Mutations in a minibinder against an AsnC family transcriptional regulator

The starting design was an 87-residue helical minibinder that rested its first two helices on an AsnC family transcriptional regulator from Actinomycetes. All structures and effects on binding described here were computed, not measured.

Target sequence: MPSSPDPVRPYASLDDTDRAILAELTMDGRLPNNALAERVGVAPSTCLARTRALRGCGAIRGFHAEVDPAAMGLPLQALISVRLSAHDRAVVDAFRARSVRLPGVVAVFHVAGADDYVLHVRAASADALRDFALDHLAVDPAVQHTQTSLIFEQVRGLG

Starting binder sequence: SRKEQNKKLAKYIKKYIKSLEAALENPEEPLEIVRELLKAERGYLKFIKKQAGDDEELKKAVEEAQEKLRELEERLREKEREAEERQ

A model of the two together, with the target as the first chain:
């Protein structure tokens, strides 16, 4: 979603029921509303209204399948750190807009430190990953430096 | 070489502007999202034009993309006006 909530204490109005709904849906996004309502201890109509409100305010950003990249033919994953050659708003905005649409990009992180962005990329092979970097990053004069770290394993945290 | 990279960049610029047109024509894309994409591309093309130096092929590709972008911005404004009239 393109808009951000007000930076002064977002979601301060969420109560314990709202947080319980979020916790349950984090574990199982396909949990039916009646089952969700039972688990959080409210009427189904209340649960439905609260869940819709949580989506409307942006607390729930969406629902997506968690897919094994190998099933999509993209078994190789990498993090590519990117340093931009210029930091004016136009260059930064353009890089963000482009990178989210590049083939194989799973996520784009705007980071602090020496680099500006980290791209999480999936690819069919090491050659495809190299071609991604050459075709989309090395050609771009806005990109000063990149560093690729292959991901050997990704484990979802429970925290 | 920079000359070979600029040839690739010119091709990329043409391809990306087509993807922006597709986004504008996609009814599932919110118009506000498309507006931000076009705004970002406008700034990027200005940056690349300054970086092109004496590369006339890249400058031409950028100028063609800028012309197409202006067309897309006009079409976006028409779609936004139509959406407001329906409300």
């Amino acid at each position: 979603m393109p808009s951000s909530p007000d930076p002064v204490r977002p979601y301060a109005s969420l109560d314990d029921t709202d947080r319980a709904i979020l916790a349950e849906l984090t574990m199982d996004g396909r949990l039916p509303n009646n089952a969700l309502a039972e688990r959080v201890g409210v009427a189904p109509s209340t649960c439905l209204a609260r869940t819709r409100a949580l989506r409307g305010c942006g607390a729930i950003r969406g629902f997506h399948a968690e897919v094994d990249p190998a099933a999509m033919g993209l078994p190789l994953q990498a993090l590519i750190s990117v340093r931009l050659s210029a930091h004016d708003r136009a260059v930064v905005d353009a890089f963000r807009a482009r990178s989210v649409r590049l083939p194989g990009v799973v996520a784009v992180f705007h980071v602090a430190g020496a680099d500006d962005y980290v791209l999480h990329v999936r690819a069919a092979s090491a050659d495809a990953l190299r071609d991604f970097a050459l075709d989309h990053l090395a050609v771009d004069p806005a990109v000063q430096h990149t560093q690729t770290s292959l991901i050997f394993e990704q484990v979802r945290g429970l925290g | 070489s920079r000359k070979e990279q600029n040839k690739k960049l010119a091709k990329y610029i043409k391809k990306y502007i087509k993807s922006l047109e597709a986004a504008l024509e996609n009814p599932e894309e919110p118009l506000e999202i498309v507006r931000e994409l076009l705004k970002a591309e406008r700034g990027y093309l200005k940056f690349i034009k300054k970086q092109a130096g004496d590369d006339e092929e890249l400058k031409k590709a950028v100028e063609e993309a800028q012309e197409k972008l202006r067309e897309l911005e006009e079409r976006l404004r028409e779609k936004e006006r139509e959406a407001e009239e329906r409300q």

In the binder's first helix, K8 lay against target V139 and L9 against target P141, while Y12 and Y16 met target R98. Binder E29, in the following loop, formed a salt bridge with target R101. The second helix placed L37 on target R101 and A40 on target D93, and paired E41 with target R98. Further along it, Y44, F47 and I48 covered a patch that included target V91, A94 and the loop from D140 to A142.

The first step, Y12Q, was predicted to increase affinity greatly. The tyrosine had leaned on target R98 and hydrogen-bonded to it, whereas the glutamine only grazed target D135 and H136. Binder K8 gained a salt bridge with target D135. Removing the ring may have let the helix settle more favorably, although the contacts did not fully explain so large a gain. Y12Q was carried forward.

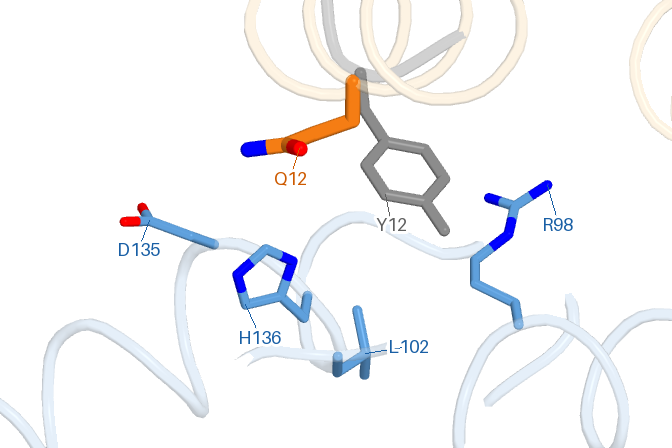
Y12Q near target R98, L102, D135 and H136, with the old side chain in gray, the new one in orange and target residues in blue. These views use one predicted model apiece and draw its polar contacts as dashes; some don't hold up in repeat predictions, and the text doesn't count them.

Q66E, in the third helix, left predicted affinity about the same. Neither side chain made steady contact with the target, so the added charge probably had nothing to act on. The mutation was not kept.

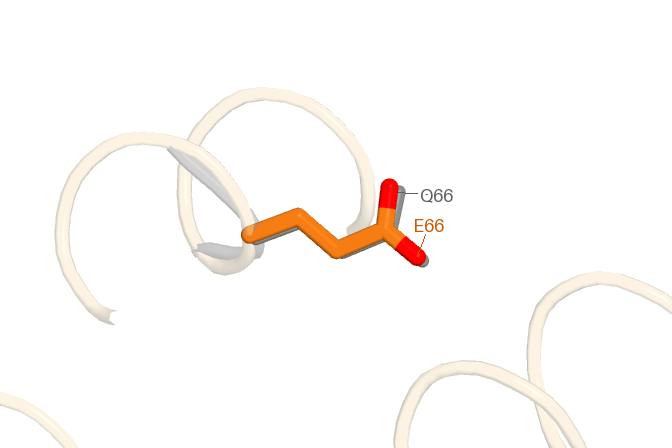
Q66E, with no target residue close enough to be drawn.

L9I was expected to reduce affinity. Leucine had rested on target P141, but isoleucine made only glancing contact with that residue and target V139. The two are equal in size, which suggested that shape mattered: isoleucine branches closer to the backbone and may have fitted the proline less well. L9 stayed.

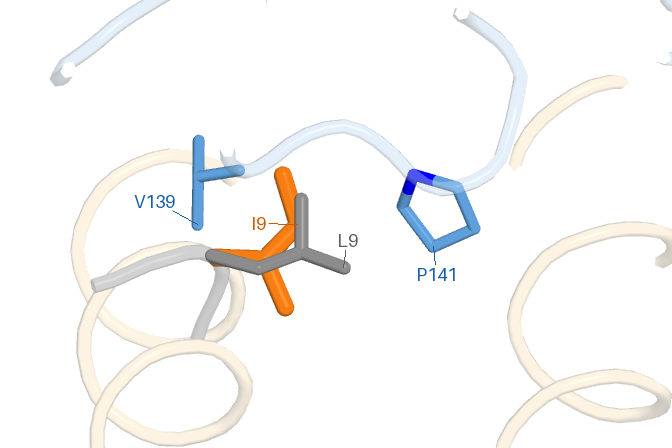
L9I beside target V139 and P141.

With Y16L, predicted affinity fell sharply. The tyrosine had lain against target R98, and the leucine variant could not be placed on the target with confidence. An aromatic ring offers arginine a flat face for stacking and cation–π attraction, which leucine cannot supply, and this may have accounted for the loss.

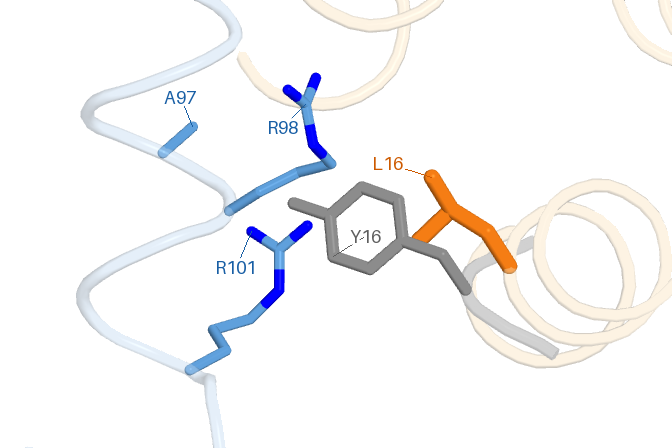
Y16L beside target A97, R98 and R101.

Y44E was predicted to be very harmful. In the second helix, Y44 had contacted target A94, R98 and D140 and hydrogen-bonded to D140. The variant had no reliable binding mode. Losing a ring that both filled this space and donated a hydrogen bond was a likely cause, perhaps compounded by placing a negative charge near the aspartate.

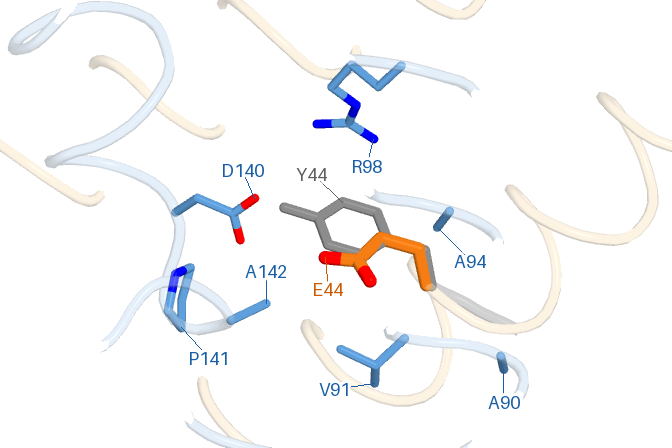
Y44E laid onto the earlier design's pose, near target A94, R98, D140 and P141.

The next step, Y16Q, was expected to reduce affinity greatly. Glutamine lost the tyrosine's contact with target R98 and found no steady partner. A new hydrogen bond from binder Q12 to the backbone of target D135 did not compensate. Since neither a polar nor an aliphatic side chain had replaced Y16, the ring itself appeared to matter.

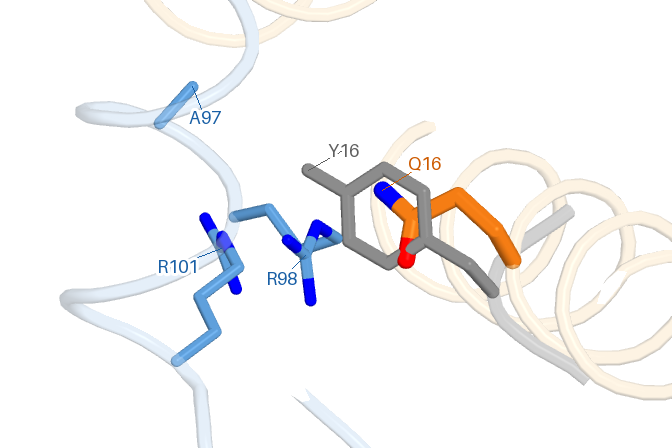
Y16Q beside target A97, R98 and R101.

E29R produced a large decrease in predicted affinity. The loop glutamate had formed a salt bridge with target R101, and the variant's position on the target was uncertain. Reversing the charge presumably removed that attraction and introduced repulsion between the two arginines.

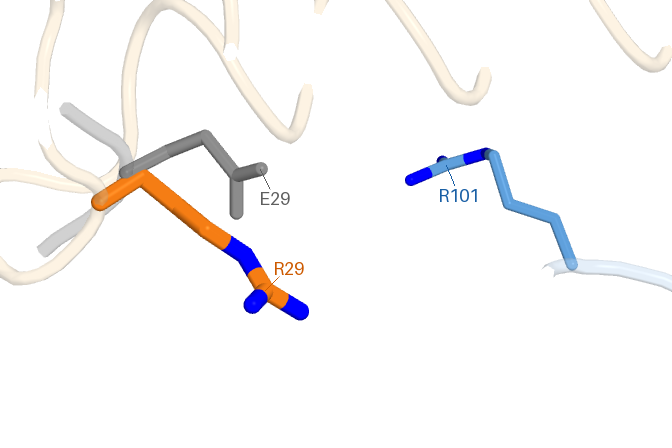
E29R next to target R101.

A40F was predicted to be strongly harmful. The alanine had sat against D93 and A94 on a target helix, and no dependable arrangement of the complex emerged with phenylalanine. The helices probably approached too closely here to admit a ring. The best design so far still carried only Y12Q.

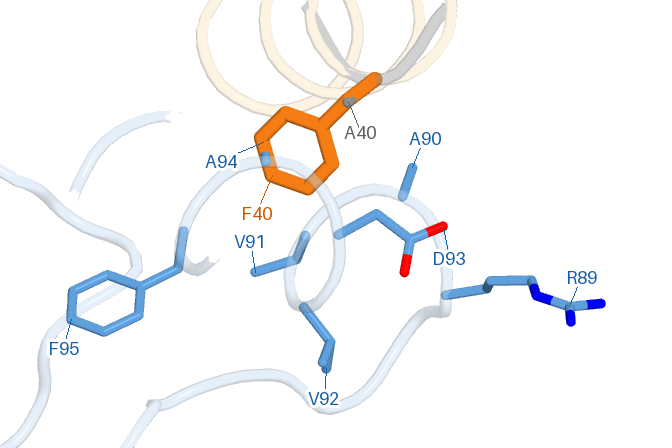
A40F laid onto the earlier design's pose, near target A90, D93 and A94.

F47W was expected to enhance affinity. Tryptophan touched the same target residues as phenylalanine had: A86, V91, P141 and A142. Its larger ring may have covered this nonpolar patch more fully, outweighing the lost contacts of binder A40 with target A94 and binder Q51 with target P141. F47W joined Y12Q in the best design so far.

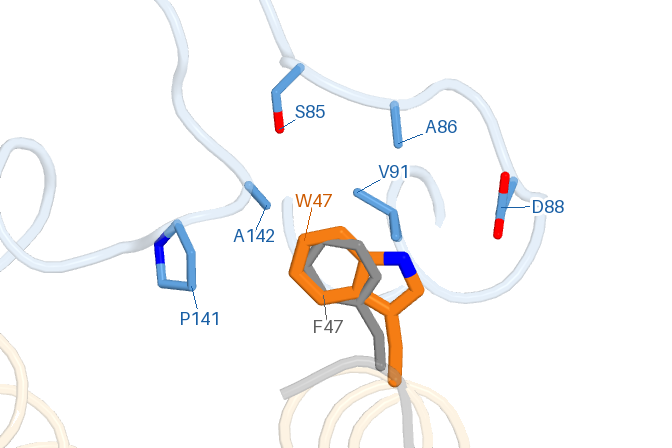
F47W among target A86, D88, V91, P141 and A142.

Y16R and Y44A, made together, decreased predicted affinity markedly. Y16 had contacted target R98, while Y44 had lain on target A94 and hydrogen-bonded to target D140. Without the two rings, the binder could not be positioned reliably. Arginine may have been repelled by target R98, and alanine may have left a cavity, but their effects could not be separated. Both tyrosines were retained.

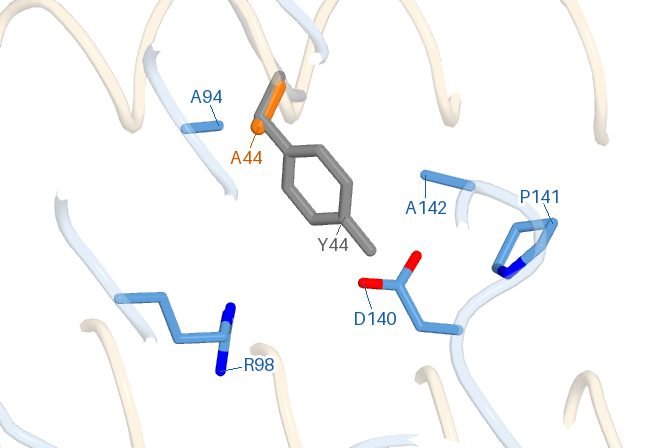
Y44A laid onto the earlier design's pose, near target A94, R98 and D140.

For E29W, the prediction was a large loss of affinity. Tryptophan only brushed target R101, where glutamate had made a salt bridge. Binder S19 gained a hydrogen bond to that arginine, without offsetting the loss. Taken with E29R, this suggested that the position needed its negative charge, even though aromatic rings can pair well with arginine.

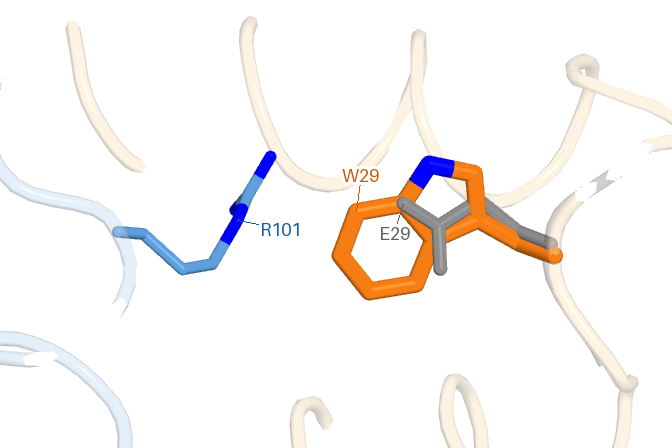
E29W next to target R101.

L9R was predicted to be harmful. Arginine kept the leucine's contact with target P141, added target V139 and formed a salt bridge with target D140, and binder A40 regained target A94. However, the new positive charge also lay close to target R98. That repulsion, along with the cost of partly burying a charge, may have exceeded the benefit of the added contacts.

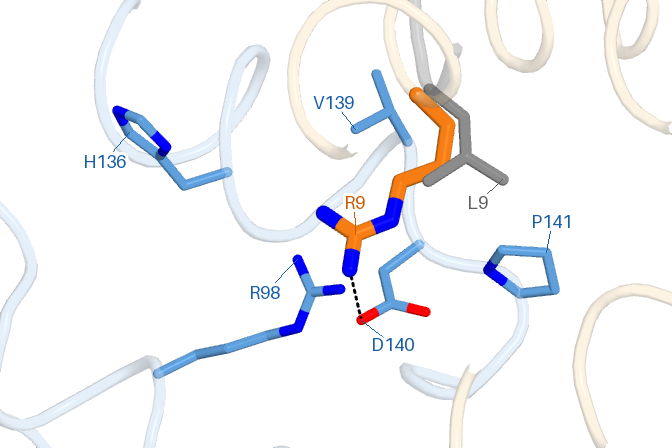
L9R near target R98, V139, D140 and P141.

The pair Q5H and Y44R was expected to reduce affinity substantially. Q5, in the first helix, had touched target V139, and Y44 had contacted target A94 and D140. The variant gave no trustworthy binding mode. Although arginine could in principle pair with target D140, the result matched the earlier losses of the Y44 ring. The effect of Q5H was not isolated.

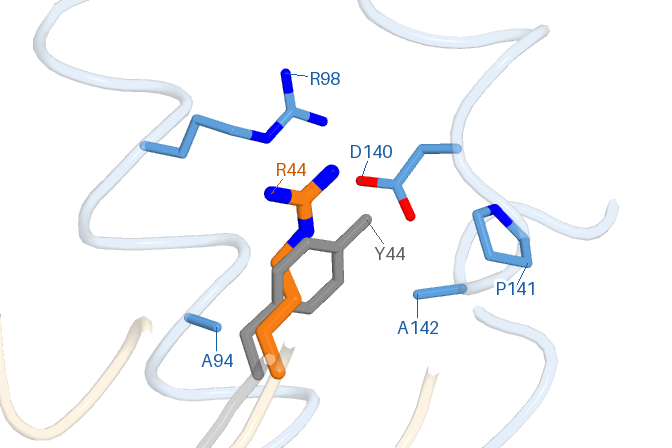
Y44R near target A94, R98, D140 and P141.

Predicted affinity decreased with Q5M and L9Y together. Methionine touched target V139 as glutamine had, while tyrosine spread beyond the leucine's site on target P141 to V139 and D140. Binder Y44 stopped packing against target D140 and gained target A142. The new ring may have crowded Y44, though neither mutation was tested alone. The pair was discarded.

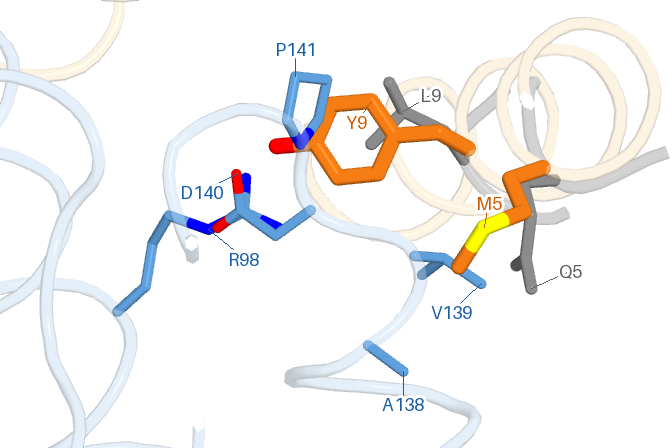
L9Y and Q5M near target R98, V139, D140 and P141.

The combination of Q5R and L37S was predicted to be helpful. Arginine preserved the glutamine's contact with target V139. In the second helix, leucine had rested on target A97 and R101, whereas serine hydrogen-bonded to R101. Binder Y16 and L20 also came into contact with that arginine. The smaller, polar side chain may have let the binder close around it, but the gain could not be assigned to either mutation. Both were carried forward.

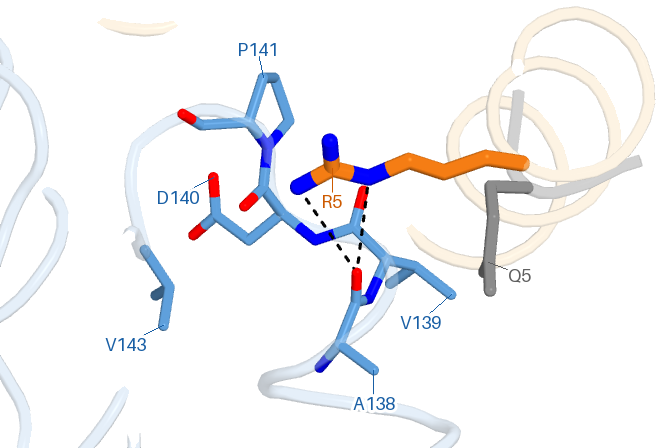
Q5R near target A138, V139, D140 and P141.

Q12V with W47D caused a steep drop in predicted affinity. Like glutamine, valine only skimmed target D135, H136 and V139, and it also grazed target R98. In the best design so far, W47 covered its nonpolar patch and hydrogen-bonded to target D88. Aspartate lost those contacts and put a negative charge near D88, which was the likelier cause, although Q12V may have contributed. New contacts from binder L9 to target V139 and from binder Y16 to the backbone of target A97 did not make up the difference.

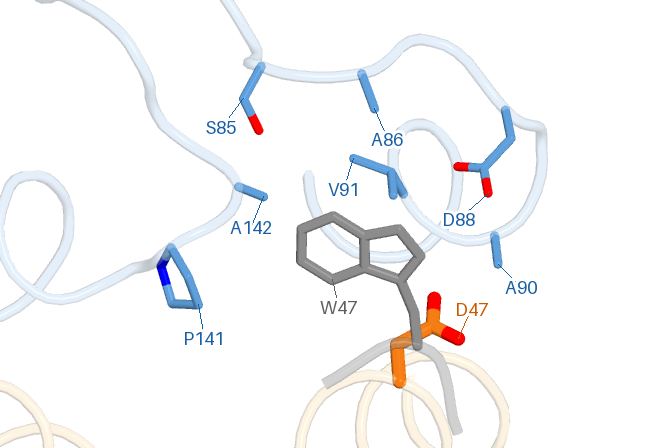
W47D near target A86, D88, V91, P141 and A142.

E41D was expected to reduce affinity sharply. Glutamate had formed a salt bridge with target R98, but aspartate made only faint contact with target A94. Binder Y16 also lost its contact with target R101. The charge was unchanged, so the shorter side chain apparently could not reach its partner. E41 was retained.

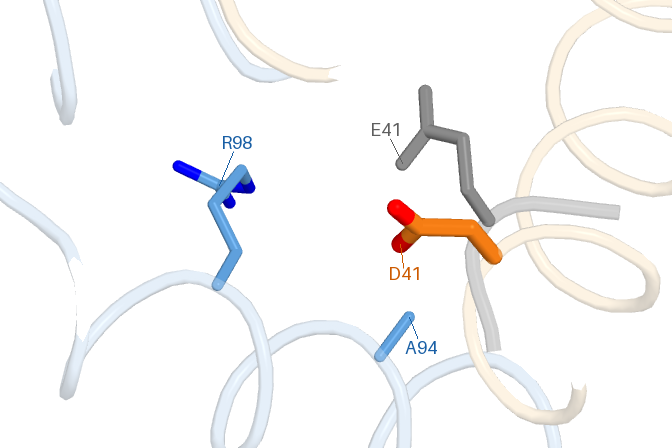
E41D beside target A94 and R98.

The best design overall carried Q5R, Y12Q, L37S and F47W. It had a confidently modelled interface and much higher predicted affinity than the starting design.

Final binder sequence: SRKERNKKLAKQIKKYIKSLEAALENPEEPLEIVRESLKAERGYLKWIKKQAGDDEELKKAVEEAQEKLRELEERLREKEREAEERQ

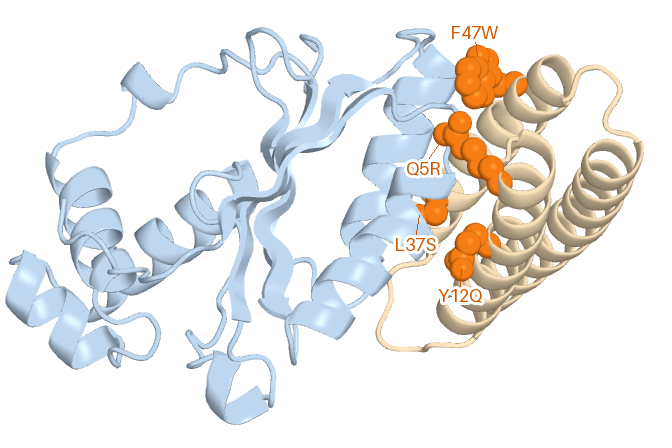
The final complex, with the target in pale blue, the binder in pale orange and the side chains that differ from the start as orange spheres.

The predictions favored a binder that engaged target R98 and R101 with both acidic and aromatic side chains. Glutamate at binder position 41 reached target R98, glutamate at 29 paired with target R101, and tyrosine at 16 lay against both. Tyrosine at 44 suited the site between target A94, R98 and D140, and tryptophan at 47 suited the nonpolar patch of target A86, V91, P141 and A142. Leucine was preferred at 9, against target P141, as were a small residue at 40 and glutamine over tyrosine at 12. Arginine at 5 and serine at 37 were favored as a pair.

The predictions argued against removing the rings at binder positions 16, 44 and 47, losing the charge at 29, shortening the acid at 41 or adding bulk at 40. They also disfavored positive charge near target R98 and R101, and negative charge near target D88 and D140.